# Fitting a nanobody to a FlgD Ig-like domain

The surface this nanobody covers is a patch of β-strands and an adjoining loop on a FlgD Ig-like domain-containing protein from the FCB group of bacteria.

Target sequence: MQLKQNYPNPFNPATTIPFALSADLFANGHRPVVSLKIYNVLAQLVATPILQGSGEQVDNLQLSCSSATECSFSAYWDGNVRSTGQQAASGVYIYQLVVDGRRFTKKMIIMK

Starting nanobody: EVQLVESGGGLVQAGGSLRLSCVASGINEPLTWMAWYRQPPGNERDWVATIFFDDLFYADSVKGRFTVSRDNAKNTLYLQMNSLEPEDTATYYCWDVNRKIWGQGTLVTVSS

Predicted starting complex, target first:
């Protein structure tokens, strides 16, 4: 499984965060639980992006996969801060994918 | 049980220096995403600095005076504080972002 670099990066105001899960995670009818969260450099939660296709927030979300090898997903962030509804400021942000308790982390850049 | 223990605080005159330590115990993974916060007497906790892998971020009020470093072999995070000012007086806390745990704090008092 792999957390991928967001695109565009840098971005303004929106970005796509791709990730891939191995079909092994879905074996025996298992449906992995995933969360994808965005933090500022103060380590404060800024947003939870939505899964492209379903529009569901990627917050303890159970995923399904019909592929025999690998399932690709994309999350979308419109660049708005969840608590204020305002656009996030220029700067470095950190996004973290958690898949069944395993953490994967990358950084991204907003440049207005 | 995972614990963070800060040390190195004390009384120092303005213009002086201190080095704080945050020792992590019970951790079987690297300290990849950590922060320093401080709580001045009678005030809320303020962000001081973040280390995210090899990236360092500092509050404007401490840039050029404070330096974060990490010793992976000792599972220890450091905060070198130079050119201390009375407004730096606070209890300093380390924060493990991934594990969501705070240390107990170490008091720094800067006298004029």

On the target, loop residues V41, L42 and A43 join strand residues Y39, V92 and I94 in a largely hydrophobic surface. Q96 and T105 add polar groups, while R103, K106 and K107 bring positive charge. Numbering runs sequentially along each chain, not by an antibody scheme.

All structures and outcomes here are computational predictions, judged at the interface rather than measured. Each mutant is made from the best nanobody so far, called the parent.

## Mutant 1

The mutation is F to M at position 57, in CDR2, where the ring rests against target V41 and V92. The mutant is predicted to associate far less readily than the parent and is dropped. Its placement is uncertain; flexible methionine may be a poor substitute for a flat ring.

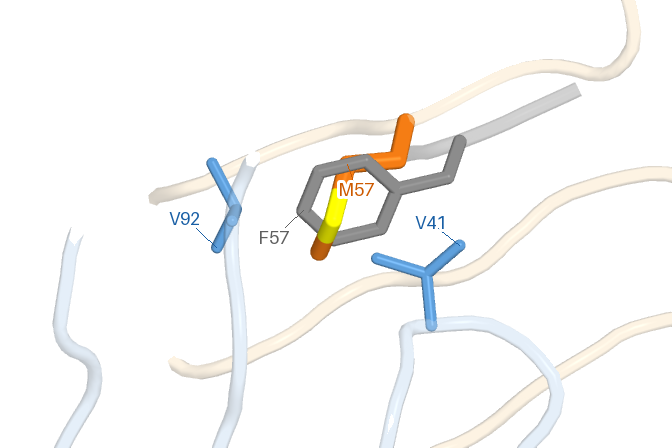
F to M at position 57 near target V41 and V92, with the old side chain gray, the new orange and target residues blue. In every panel, a dashed line is a polar contact in that particular model; the discussion ignores those that don't recur across predictions.

## Mutant 2

T to I at position 50 replaces a CDR2 residue that hydrogen-bonds to the backbone of target V41. The model says this greatly weakens the interface, so T50 stays. No reliable pose emerges. Isoleucine keeps threonine's branching but is larger and lacks the hydroxyl, and either difference could matter.

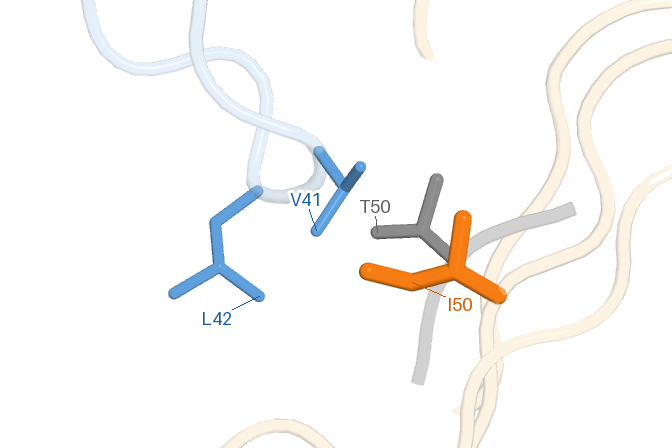
T to I at position 50, beside target V41 and L42.

## Mutant 3

D to Y at position 55 alters the CDR2 residue that lies against target K107 and forms a salt bridge with it. Interaction is expected to be strongly disfavoured, and the parent stands. The complex cannot be modelled confidently, plausibly because neutral tyrosine gives up the charge pairing.

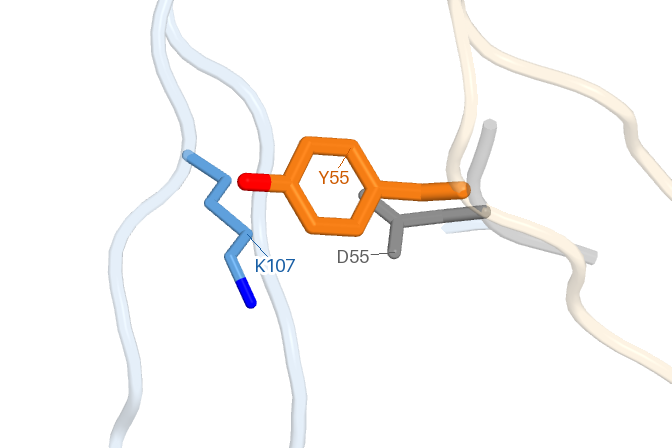
D to Y at position 55, beside target K107.

## Mutant 4

F to D at position 52 comes with F to L at position 57. In CDR2, F52 touches target I94 and T105, while F57 touches V41 and V92. Against the parent, the pair is predicted to make a far poorer binder and is discarded. No dependable pose results. Losing two rings probably costs hydrophobic packing, though the effects cannot be separated.

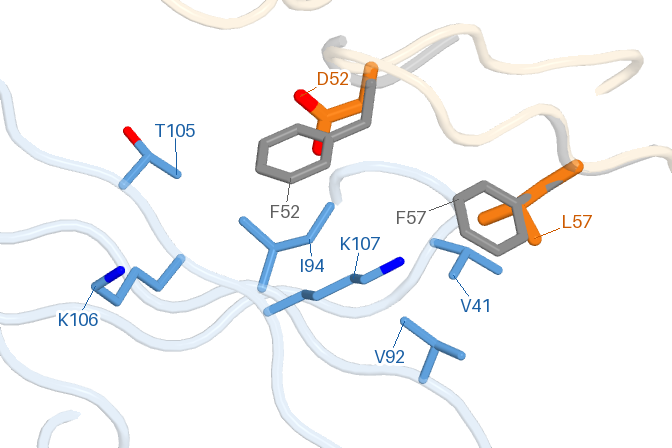
F to D at position 52 and F to L at position 57, overlaid on the parent's pose near target V41, V92, I94 and T105.

## Mutant 5

F to Y at position 57 adds a hydroxyl to the ring touching target V41 and V92. This mutant is predicted to associate more readily and becomes the parent. Y57 touches the same two valines, so the packing is preserved, but the contacts do not explain the gain.

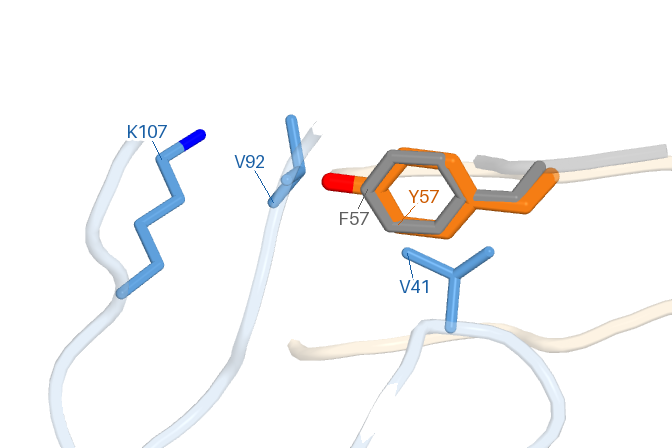
F to Y at position 57, with target V41, V92 and K107.

## Mutant 6

F to W at position 52 comes with F to Y at position 53. In this parent F52 touches target I94, T105 and K107, while F53 has no steady partner. The model says the pair strengthens the interface, and both are carried forward.

W52 keeps those contacts, reaches target K106 and hydrogen-bonds to T105, which Y53 only grazes. Tryptophan's broader ring and hydrogen-bond donor may suit this partly polar stretch of strand, although neither mutation is tested alone.

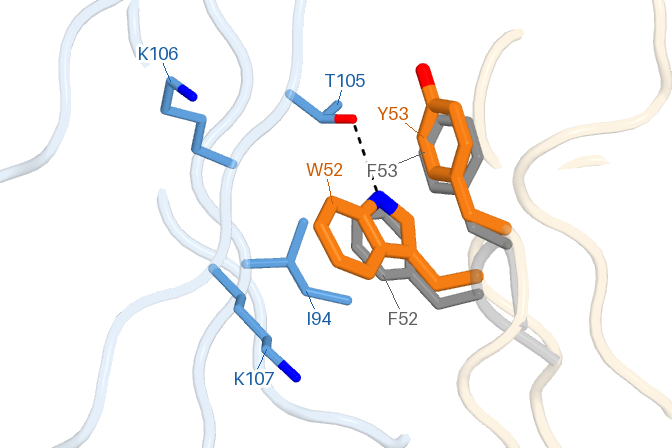
F to W at position 52 and F to Y at position 53, with target I94, T105, K106 and K107.

## Mutant 7

Y to Q at position 57 puts an amide in place of the ring lying on target V41 and V92. With this mutation, interaction is expected to be strongly disfavoured, so Y57 remains. The binding geometry is unresolved; polar glutamine probably covers the valines poorly.

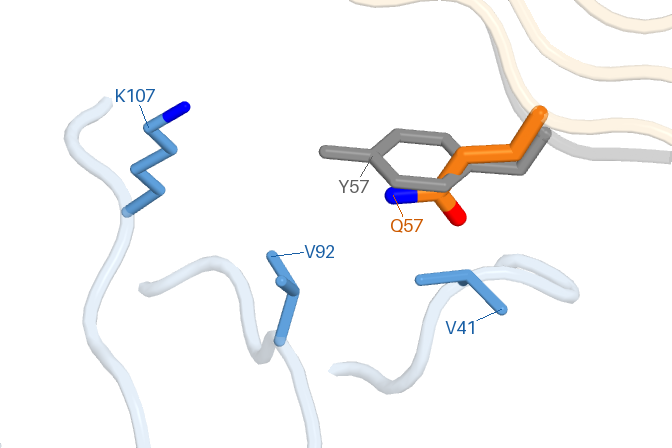
Y to Q at position 57, with target V41, V92 and K107.

## Mutant 8

W to E at position 52 replaces the ring that spans target I94, T105, K106 and K107 and hydrogen-bonds to T105. The prediction is a far poorer binder than the parent, which is retained. The mutant has no trustworthy pose. Any attraction to the nearby lysines apparently cannot repay the lost packing.

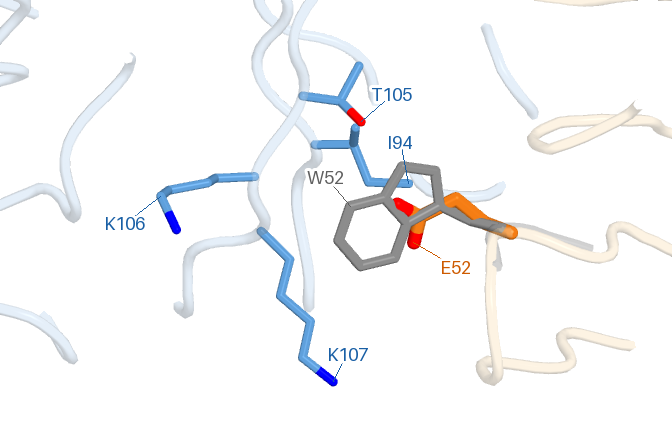
W to E at position 52, overlaid on the parent's pose near target I94, T105, K106 and K107.

## Mutant 9

T to D at position 50 changes the hydrogen-bond partner of target V41's backbone. The mutant is predicted to associate far less readily and is set aside. It cannot be placed with confidence, perhaps because a carboxylate is costly to bury beside a hydrophobic loop.

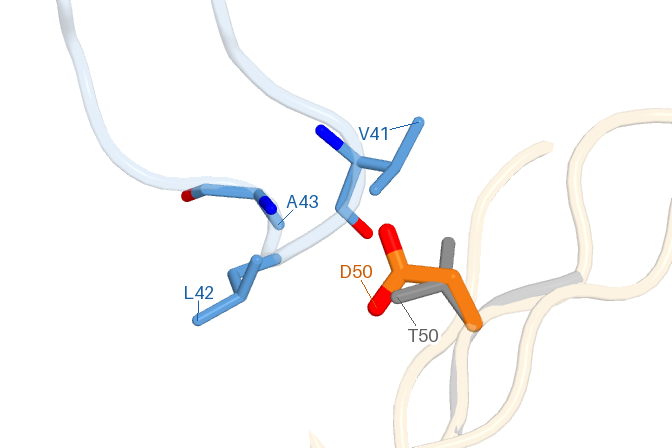
T to D at position 50, overlaid on the parent's pose near target V41, L42 and A43.

## Mutant 10

Y to A at position 57 swaps the ring against target V41 and V92 for a methyl group. The model says this greatly weakens the interface, and the parent stands. No clear arrangement emerges, again suggesting that this position needs an aromatic face.

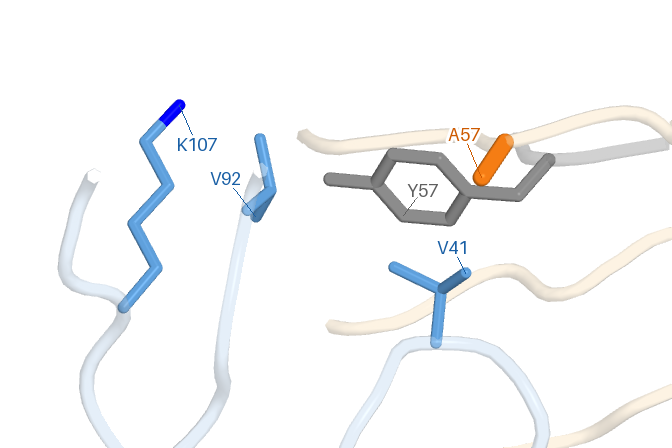
Y to A at position 57, with target V41, V92 and K107.

## Mutant 11

N to Y at position 98 changes CDR3. N98 hydrogen-bonds to target Q96, and both touches R103 and makes a backbone hydrogen bond with it. Interaction is expected to be disfavoured, so N98 stays.

Y98 lies against target Q96, R103 and T105 and hydrogen-bonds to T105, but both original hydrogen bonds are gone. The added packing seems worth less than asparagine's compact polar fit.

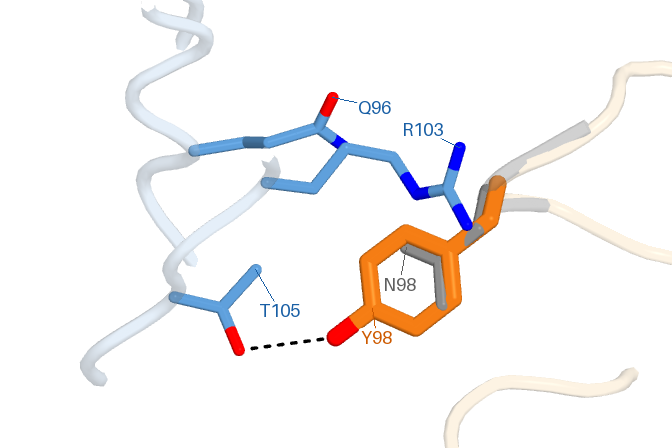
N to Y at position 98, with target Q96, R103 and T105.

## Mutant 12

T to S at position 50 comes with Y to F at position 53. T50 bonds to target V41's backbone, and Y53 brushes T105. Against the parent, this is predicted to be a far poorer binder, and neither mutation is kept. The pose is uncertain. Serine retains a hydroxyl, so threonine's methyl may matter too, but position 53 could also contribute.

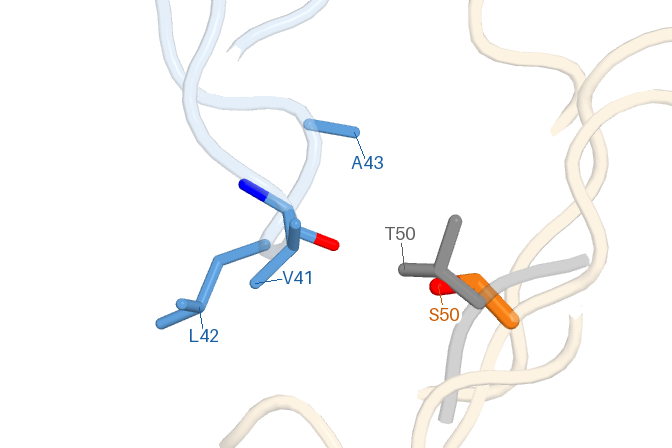
T to S at position 50, overlaid on the parent's pose near target V41, L42 and A43.

## Mutant 13

V to I at position 97 adds one carbon to a CDR3 side chain touching target A43. The mutant is predicted to associate less readily, so V97 remains. I97 still touches A43. Crowding is possible, but the contacts offer no explanation.

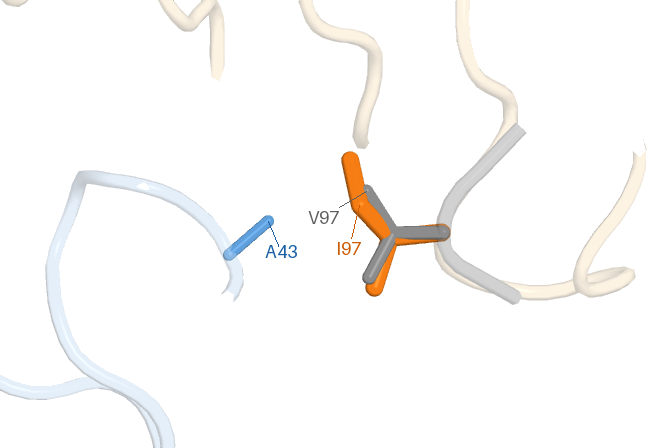
V to I at position 97, beside target A43.

## Mutant 14

E to R at position 29, in CDR1, accompanies N to L at position 98. E29 forms a salt bridge with target R103, while N98 hydrogen-bonds to Q96 and R103. The model says the pair greatly weakens the interface, and both are dropped. No convincing complex forms. Repulsion from R103, loss of asparagine's amide, or both could be responsible.

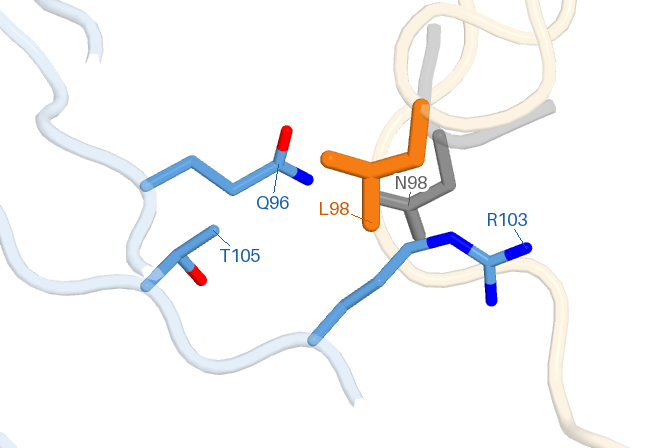
N to L at position 98, overlaid on the parent's pose near target Q96, R103 and T105.

## Mutant 15

W to E at position 52 is paired with Y to G at position 53. W52 covers target I94 and T105 through K107, while Y53 just reaches T105. Interaction is expected to be strongly disfavoured, leaving the parent in place. The pose is unresolved. E52 alone already gives a large predicted loss, so glycine's contribution is unknown.

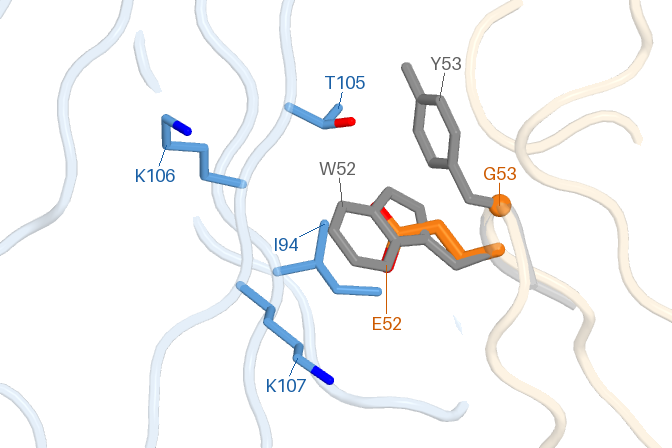
W to E at position 52 and Y to G at position 53, overlaid on the parent's pose near target I94 and T105 through K107.

## Mutant 16

T to F at position 50 puts a ring where threonine bonds to target V41's backbone. The prediction is a far poorer binder than the parent, so T50 stays. No reliable placement is found. Phenylalanine has no hydroxyl and is probably too bulky so near the loop.

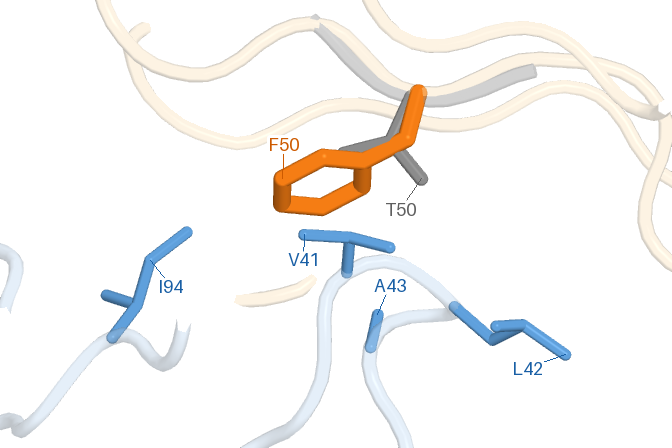
T to F at position 50, overlaid on the parent's pose near target V41, L42, A43 and I94.

## Mutant 17

W to F at position 33 changes the CDR1 ring that touches target Y39, I94, Q96 and T105. The mutant is predicted to associate more readily and becomes the parent.

F33 keeps target Y39 and I94, gives up Q96 and T105, and gains A43. Elsewhere, binder Y53 settles against target T105, binder W95 hydrogen-bonds to the backbone of target A43, and binder V97 reaches target Y39. The smaller ring may let its neighbours sit closer.

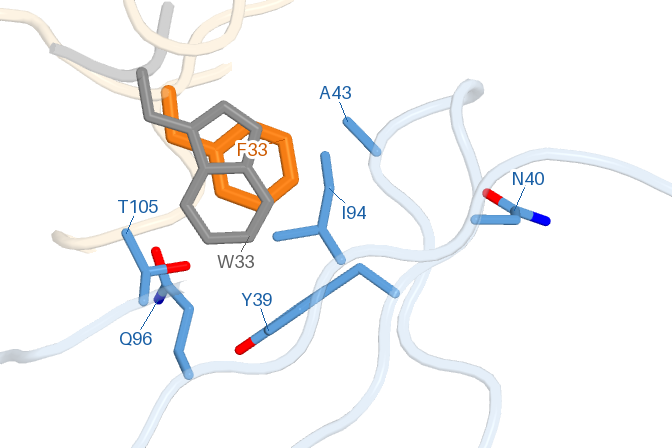
W to F at position 33, with target Y39, A43, I94, Q96 and T105.

## Mutant 18

W to D at position 52 comes with Y to R at position 57. W52 covers target I94 and T105 through K107, while Y57 now touches only V41. The model says the pair greatly weakens the interface, and the parent stands. The mutant has no dependable pose, probably because charged groups replace rings on hydrophobic surfaces, though neither mutation is isolated.

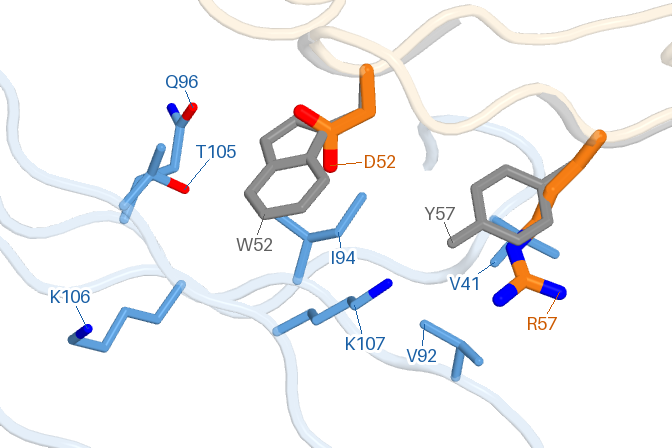
W to D at position 52 and Y to R at position 57, overlaid on the parent's pose near target V41, V92, I94, T105 and K107.

## What this target wants from a binder

The best design is mutant 17, which carries F33, W52, Y53 and Y57. Its interface is confidently modelled, and it is predicted to bind far better than the starting nanobody.

Final sequence: EVQLVESGGGLVQAGGSLRLSCVASGINEPLTFMAWYRQPPGNERDWVATIWYDDLYYADSVKGRFTVSRDNAKNTLYLQMNSLEPEDTATYYCWDVNRKIWGQGTLVTVSS

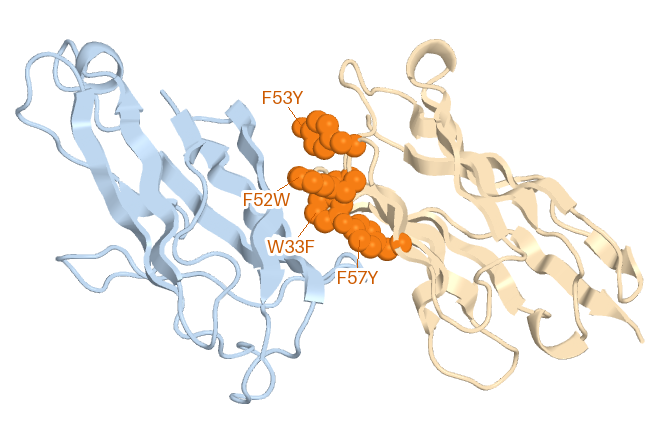
The final complex, with the target pale blue, the binder pale orange and side chains that differ from the start as orange spheres.

The predictions favour aromatic rings sized to their sites: phenylalanine at binder position 33 against target Y39, A43 and I94, and tyrosine at 57 against V41. Tryptophan at 52 and tyrosine at 53, favoured as a pair, cover the strand around target T105.

They also favour keeping the polar contacts. Binder T50, Y37 and W95 hydrogen-bond to the target loop's backbone, while framework W47 lies against its V41 and L42. Acidic binder residues E29 and D55 pair with target R103 and K107, respectively, and binder N98 bonds to Q96 and R103.

The predictions argue against trading the rings at 52 and 57 for charged or nonaromatic side chains, replacing T50, giving up the salt bridges, or enlarging positions 97 and 98.